# Designing a minibinder against a SnoaL-like protein

An aspartate in a target loop was the landmark of this site, with lysine, leucine and arginine side chains from the binder's first helix gathered around it. The target was a SnoaL-like domain-containing protein from Pseudomonadota, and the binder was a 66-residue minibinder. All structures and binding outcomes here were computed, and none was measured in an assay.

Target sequence: MALFEKLVKSLESNTADDYLELLHPEYVFVRHQSGEEVAKEAWSATVTGMFNAMAEGKLSWSDTRCLYENDDILVYHNIGTFPDGTKESIIAVHTLRDGKIIRTESGATPLNL

Starting binder: QSKEEKIKALLRIYRKKFERARGEEEFRRIMRQFVQALREAGFSEAEIEDAIESMEMMLEVIAAWQ

Folding the sequences together gives this model.
């Protein structure tokens, strides 16, 4: 199963476990504007909160598409809908190592209401 | 205006204020204002707690992508 398909399937679950399994032990999340690296432990806490919000219907994803994938990189798009009713268009770039995600850079653009 | 629309409107207003907050004292002040606005709008304590959780999730998650 391609990593994109595993990632999409993980977002359909009620817990973060399947998503977190896709992360390399040395994973970092890179904030797009500042370049600050968020360590795996801190990012995992954020993601756990996201899955709790998803289970409560406070956060949802739509228009999820793979833009490019090979053994080294996965690029995808989706749209997030948030509790304040705003939507954001998201492009994420995942650097891959040993079939795991070792680095994510992601940008989000608010959509006009 | 439905309860859901009132919650969304307050979340949008206060999210902007939280995003500009400088330091813990200003964050706490804005949180008190947010809670008070919800009380004045007639929301229960359970609904207020839920709104706080929604706000905290948005601030943490959306800020990571900006």
């Amino acid at each position: 199963m391609a990593l994109f398909e595993k990632l999409v399937k993980s977002l359909e679950s009620n817990t973060a476990d399947d998503y977190l399994e896709l992360l390399h032990p040395e994973y970092v999340f890179v904030r797009h504007q500042s370049g600050e690296e968020v360590a795996k432990e801190a990012w995992s806490a954020t993601v756990t909160g996201m899955f709790n919000a998803m289970a409560e219907g406070k956060l949802s994803w739509s228009d999820t598409r793979c833009l490019y994938e090979n053994d080294d990189i996965l690029v995808y798009h989706n749209i997030g809908t948030f509790p304040d009713g705003t939507k954001e268009s998201i492009i994420a770039v995942h650097t891959l190592r040993d079939g795991k995600i070792i680095r994510t850079e992601s940008g989000a653009t608010p959509l006009n209401l | 205006q439905s309860k859901e629309e009132k919650i969304k409107a307050l979340l949008r207003i206060y999210r902007k204020k939280f995003e500009r907050a400088r330091g813990e004292e200003e964050f706490r002040r804005i949180m008190r204002q947010f809670v008070q606005a919800l009380r004045e709008a007639g929301f229960s304590e359970a609904e207020i707690e839920d709104a706080i959780e929604s706000m905290e999730m948005m601030l943490e998650v959306i800020a990571a992508w900006q």

That aspartate was target D84. Nearby, binder helix 3 ran from target E56 and K58 across a hydrophobic surface including M50, F82 and F29. Each candidate made replacements in the parent sequence, meaning the best binder so far.

1. E60P/A64L replaced a helix 3 glutamate hydrogen-bonded to target T46 and an alanine resting against target F29. The prediction for this pair against the target: strongly unfavorable. The variant could not be placed reliably. Proline lacks the backbone hydrogen a helix needs and may have distorted this one, although leucine could have contributed.

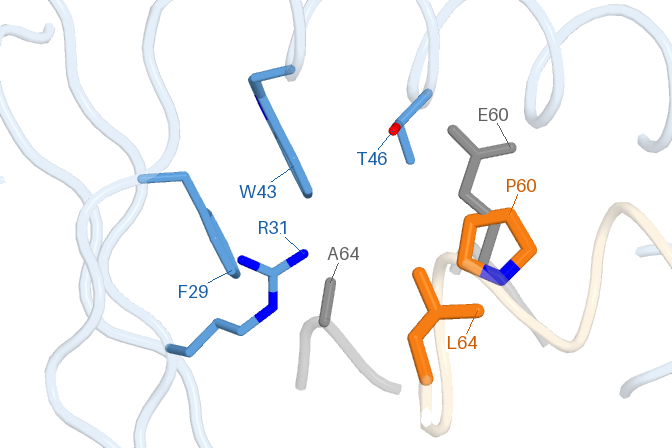
E60P/A64L laid onto the parent's pose, with old side chains gray, new ones orange, and target F29, R31, W43 and T46 blue. Here and below, any dashes link polar atoms that lie close in one sampled model; the text follows the consensus of the predictions, so the two can differ.

2. R15K/A63E changed a helix 1 arginine that formed salt bridges with target D84 and E88 and a hydrogen bond with T86, plus a helix 3 alanine grazing target R31. The variant's predicted engagement remained about steady, and the parent sequence was retained. Lysine kept only the D84 bridge, while glutamate gained one to R31, so gains and losses may have cancelled.

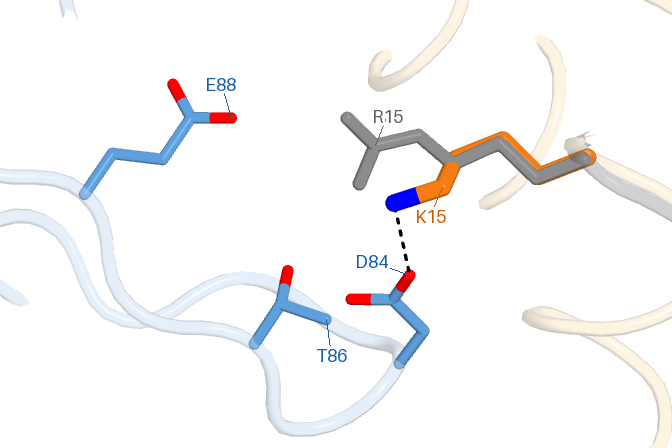
R15K beside target D84, T86 and E88.

3. L11F/D50Y/A64Y altered a helix 1 leucine against target P83 and D84, a helix 3 aspartate bridged to target K58, and the alanine on target F29. According to the prediction, the variant bound far worse than the parent sequence. Phenylalanine kept leucine's partners, binder Y50 lost the salt bridge, and binder Y64 reached additional target residues, including V38 and W43. The added contacts did not explain the decline, though fitting so much bulk may have been costly.

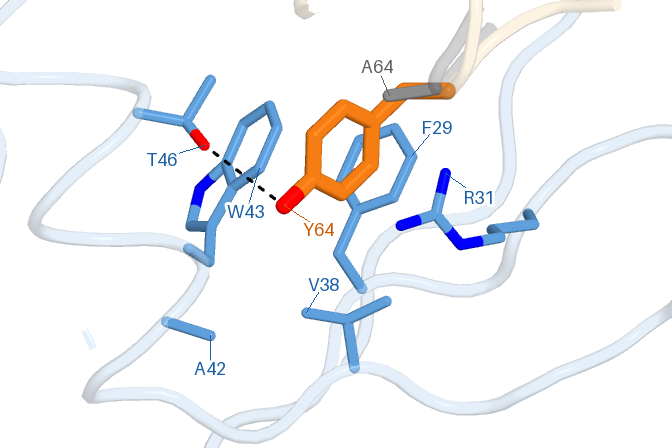
A64Y among target F29, R31, V38, W43 and T46.

4. R15Q/E60M exchanged the arginine bridging target D84 and E88 and the glutamate bonded to target T46. In a word, predicted binding was worse, and by a wide margin. No dependable binding arrangement emerged. Both replacements removed a charge, and losing the attraction to the target's acidic patch was one plausible cause.

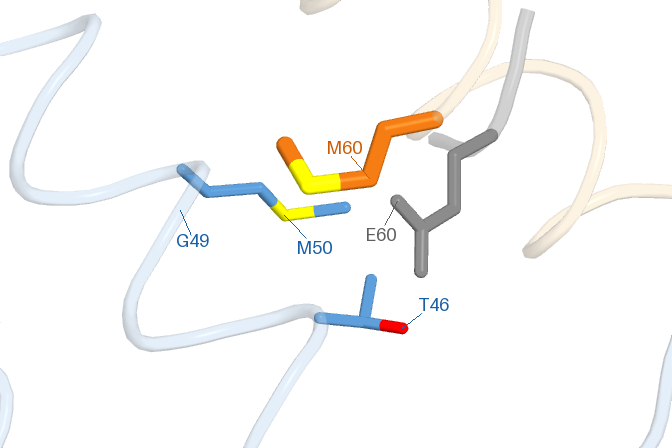
E60M near target T46, G49 and M50.

5. L11F/I62V changed the leucine against target P83 and D84 and a helix 3 isoleucine that just reached target E88. The computed verdict on binding: highly unfavorable. The binder's position was left uncertain. A rigid ring may have fitted poorly against the target loop, but its effect could not be separated from that of valine.

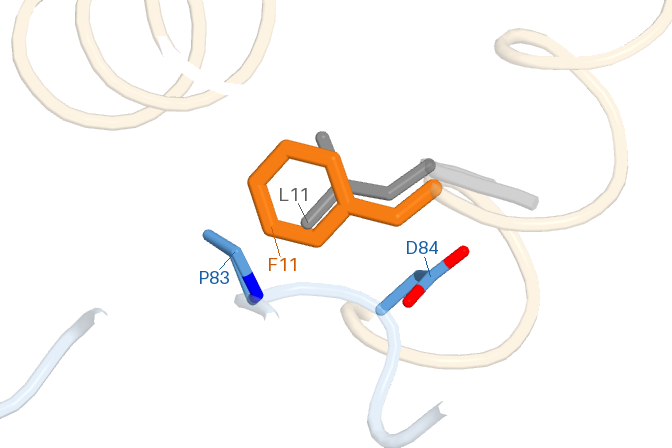
L11F beside target P83 and D84.

6. S54L/Q66R replaced a helix 3 serine that hydrogen-bonded to target K58 and touched P83, and the terminal glutamine, bonded to target Q33. The variant's engagement with the target was predicted to intensify, and it became the parent sequence. Leucine lay against target A53, K58 and P83, while arginine formed a salt bridge with target E88 and touched P110. Nonpolar packing and the new charge pair probably outweighed the bridges lost from binder R15 to E88 and binder D50 to K58.

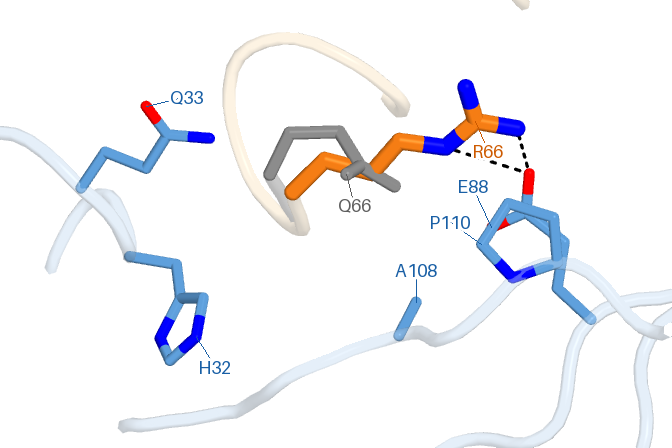
Q66R with target Q33, E88 and P110.

7. V61I/W65Y altered a helix 3 valine on target M50 and F82 and a tryptophan nestled among target F29, M50, W61, F82, I90 and A108. The variant was predicted to bind far worse than the parent sequence. Isoleucine kept valine's partners, while tyrosine traded M50, W61 and F82 for target W43 and S106. Isoleucine's extra carbon may have crowded a close fit, or the two replacements may have suited each other poorly.

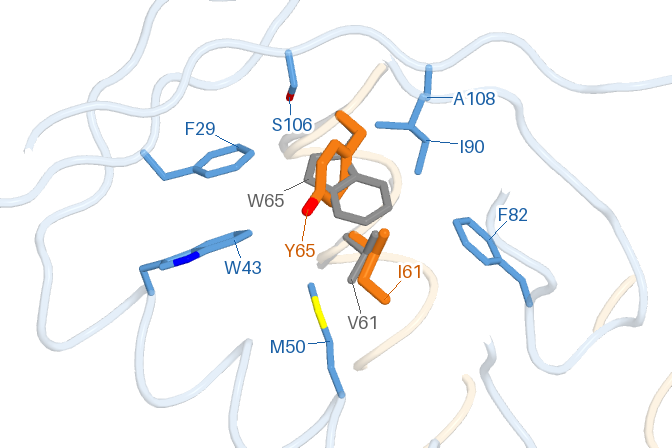
V61I/W65Y among target F29, W43, M50, F82 and I90.

8. I62R/W65L changed an isoleucine with no lasting target contact and the same tryptophan. The one-word summary of predicted binding was better, and both replacements were carried forward. Arginine formed a salt bridge with target E88. Leucine touched only target S106 and A108, keeping the backbone hydrogen bond to A108. The added charge pair may have more than repaid the lost aromatic packing.

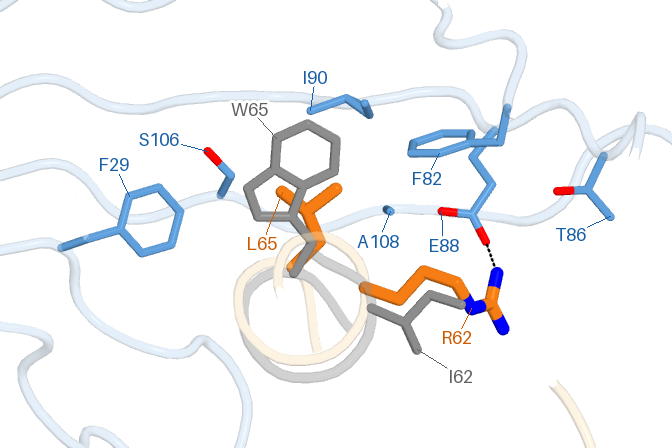
I62R/W65L near target F82, E88, S106 and A108.

9. Q33E/A63S/R66Q changed the binder's own Q33, in helix 2 without a steady target partner, the alanine grazing target R31, and the terminal arginine bridged to target E88. The modelled effect on binding: very unfavorable. Glutamate found no partner, serine hydrogen-bonded to R31, and glutamine made backbone bonds to target H32 and Q33. These bonds apparently could not make up for the missing terminal salt bridge.

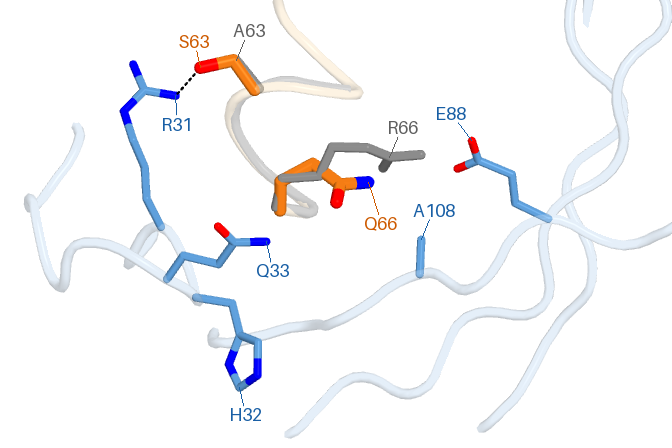
A63S/R66Q with target R31, H32, Q33 and E88.

10. M57G/E60P replaced a helix 3 methionine spanning target G49, M50, L59 and P83, and the glutamate, by now only brushing target T46. The variant's computed engagement faded sharply. Neither new residue made more than glancing contact. Glycine removed a hydrophobic side chain, and both glycine and proline tend to destabilize helices, so packing and helix shape probably suffered together.

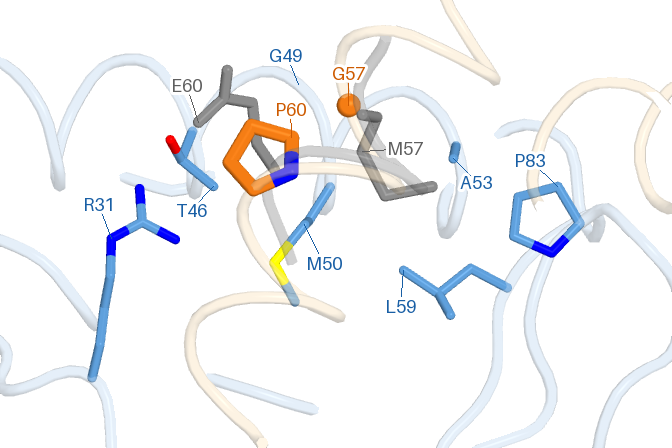
M57G/E60P facing target T46, G49, M50, L59 and P83.

11. L54W/V61T altered the leucine against target A53, K58 and P83 and the valine on target M50 and F82. According to the prediction, binding fell far below that of the parent sequence. Tryptophan touched target E56 in place of A53, and threonine kept valine's neighbors. The ring may have been too large, and threonine, though shaped like valine, brought a hydroxyl to a greasy surface.

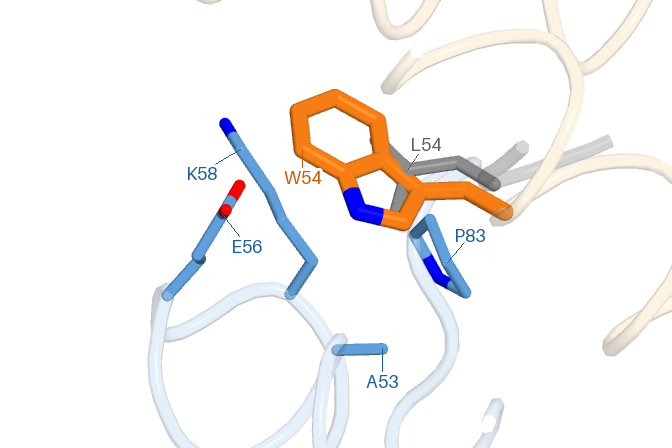
L54W beside target A53, E56, K58 and P83.

12. E60Q/R66Q put glutamine in place of the glutamate brushing target T46 and the arginine paired with target E88. Summed up briefly, predicted binding was much worse. Binder Q60 only skimmed the target, while binder Q66 kept its backbone bond to target Q33 without the salt bridge. This echoed candidate 9 and suggested that the terminal positive charge mattered, although neither candidate isolated it.

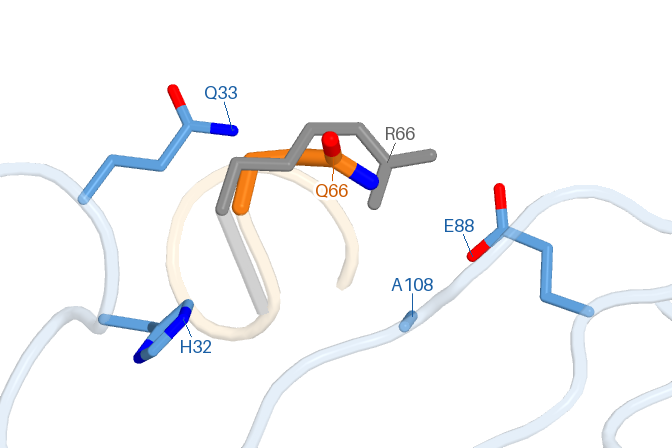
R66Q near target H32, Q33, E88 and A108.

13. R12M/L54F/A64G changed a helix 1 arginine hydrogen-bonded to the backbone of target D84, the leucine by target A53, and the alanine against target F29 and W43. The forecast for this trio against the target: strongly unfavorable. Methionine touched D84 without the hydrogen bond, and phenylalanine added contact with target E56. Glycine made a backbone bond to target H32 but gave up alanine's packing. Either loss, or the ring's bulk, could have been responsible.

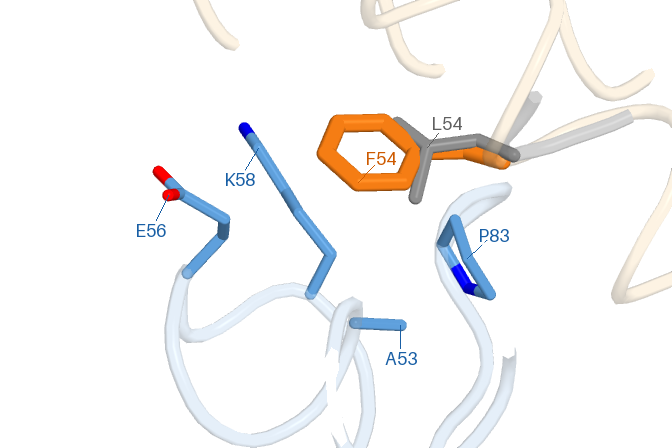
L54F with target A53, E56, K58 and P83.

14. L54Q/E60T replaced the leucine on target A53, K58 and P83 and the glutamate at the edge of target T46. The variant's engagement was expected to fade, plainly though not drastically. Glutamine lost A53, threonine remained marginal, and binder M57 shifted from target G49 and M50 to A53. A polar residue at binder position 54 may have disturbed the shared hydrophobic packing, even though binder D50 regained its bridge to K58.

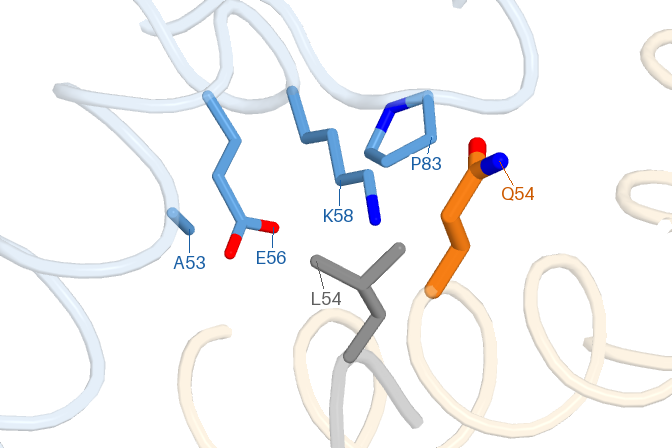
L54Q beside target A53, E56, K58 and P83.

15. M57F/V61F changed the methionine and valine that sat a helical turn apart over target M50. The variant was predicted to bind worse than the parent sequence. Binder F57 gained target A53 but lost P83, and binder F61 extended to target W43, T46 and W61. Binder L54 and L65 lost their respective contacts with target A53 and S106, suggesting that the rings made room at their neighbors' expense.

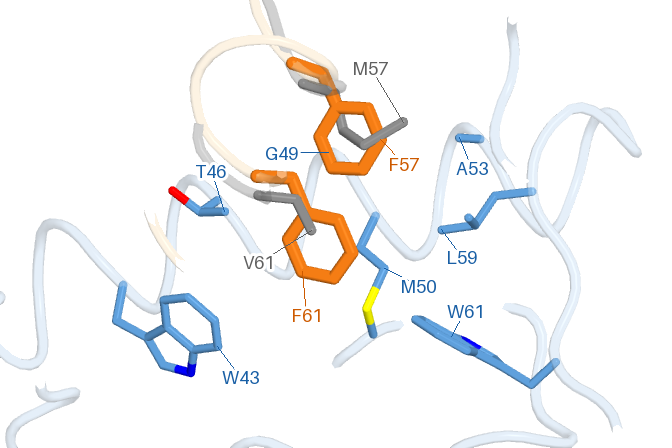
M57F/V61F among target W43, T46, M50, A53 and W61.

16. K8R/R62K/L65Y altered a helix 1 lysine against target D84, the arginine bridged to target E88, and the leucine on target S106 and A108. In a word, the prediction was better, and this candidate became the parent sequence. Binder R8 added target G85, K62 kept the bridge while reaching target F82 and T86, and Y65 lay among target F29, W43, I90 and A108. Binder E60 also gained a salt bridge to target R31. Renewed aromatic packing plausibly helped. Tyrosine had also appeared in candidate 7, so that setback probably reflected V61I or the different neighbors.

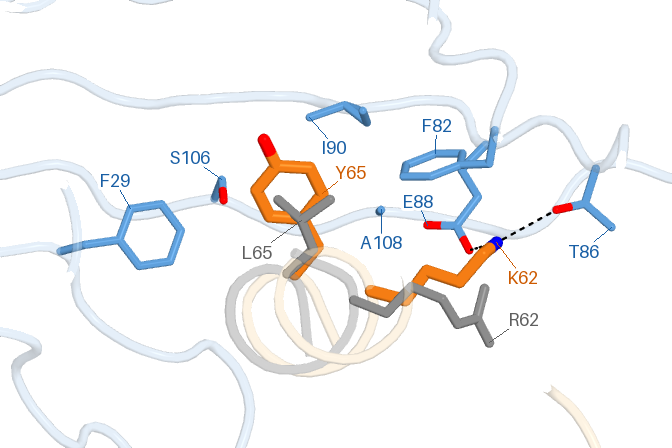
R62K/L65Y with target F29, F82, T86, E88, I90 and A108.

17. R15Y/L54Y replaced the arginine bridged to target D84 and the leucine on target A53, K58 and P83. The computed effect on binding: heavily unfavorable. Binder Y15 made no lasting contact, while Y54 hydrogen-bonded to target E56 but left A53. The bridge from binder E60 to target R31 also vanished. Lost charge pairing and an oversized ring were both plausible causes.

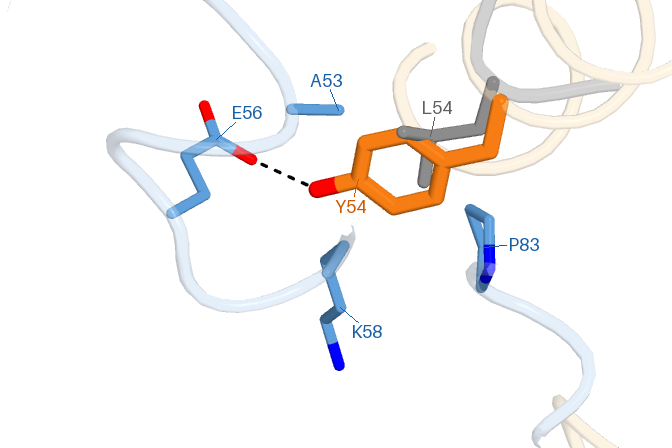
L54Y near target A53, E56, K58 and P83.

18. R15K/L54Y/E60Y changed the same arginine and leucine, along with the glutamate that contacted target R31 and T46. The variant's predicted engagement faded steeply, and no trustworthy placement was found. Because R15K had been tolerated alongside A63E in candidate 2, the tyrosines were the likelier cause, though the parent sequence had changed since then.

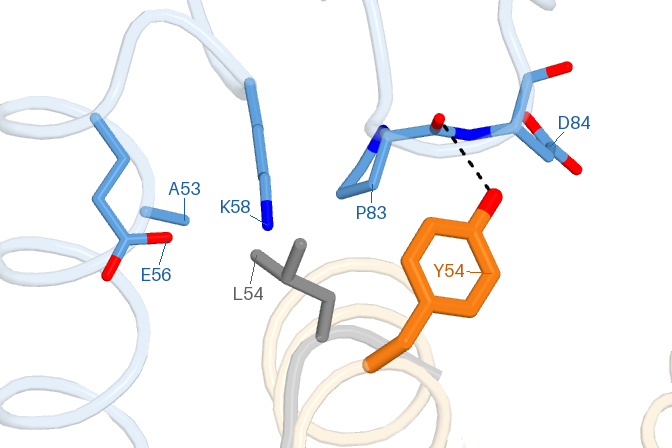
L54Y with target A53, E56, K58, P83 and D84.

The best design was candidate 16, which carried K8R/S54L/I62K/W65Y/Q66R relative to the start. It was predicted to bind far better than the starting binder, and its interface was modelled with confidence.

Final binder: QSKEEKIRALLRIYRKKFERARGEEEFRRIMRQFVQALREAGFSEAEIEDAIELMEMMLEVKAAYR

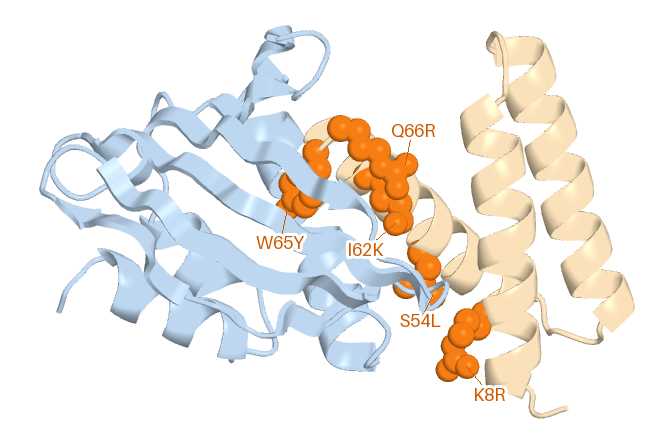
The final complex, with the target pale blue, the binder pale orange, and side chains that differ from the start as orange spheres.

The predictions favored positive side chains facing the target's acidic patch: binder R8, R12 and R15 around target D84, and binder K62 and R66 paired with target E88. They also favored moderately sized nonpolar side chains, with binder L11, L54, M57, M58 and V61 covering target M50, A53, F82 and P83. Near the binder's end, the preferred combination set a small A64 and an aromatic Y65 against target F29 and W43, with binder E60 bridging to target R31 and backbone hydrogen bonds to target H32, Q33 and A108.

The predictions disfavored candidates with proline or glycine in helix 3, rings at binder positions 11, 54, 57 or 64, or loss of charge at positions 12, 15, 60 or 66, as well as every replacement tried for binder V61. Since replacements always came in groups, each of these preferences remained an inference. Overall, predicted binding tended to reward matched charges and side chains sized to their place, and extra contacts alone were a poor guide.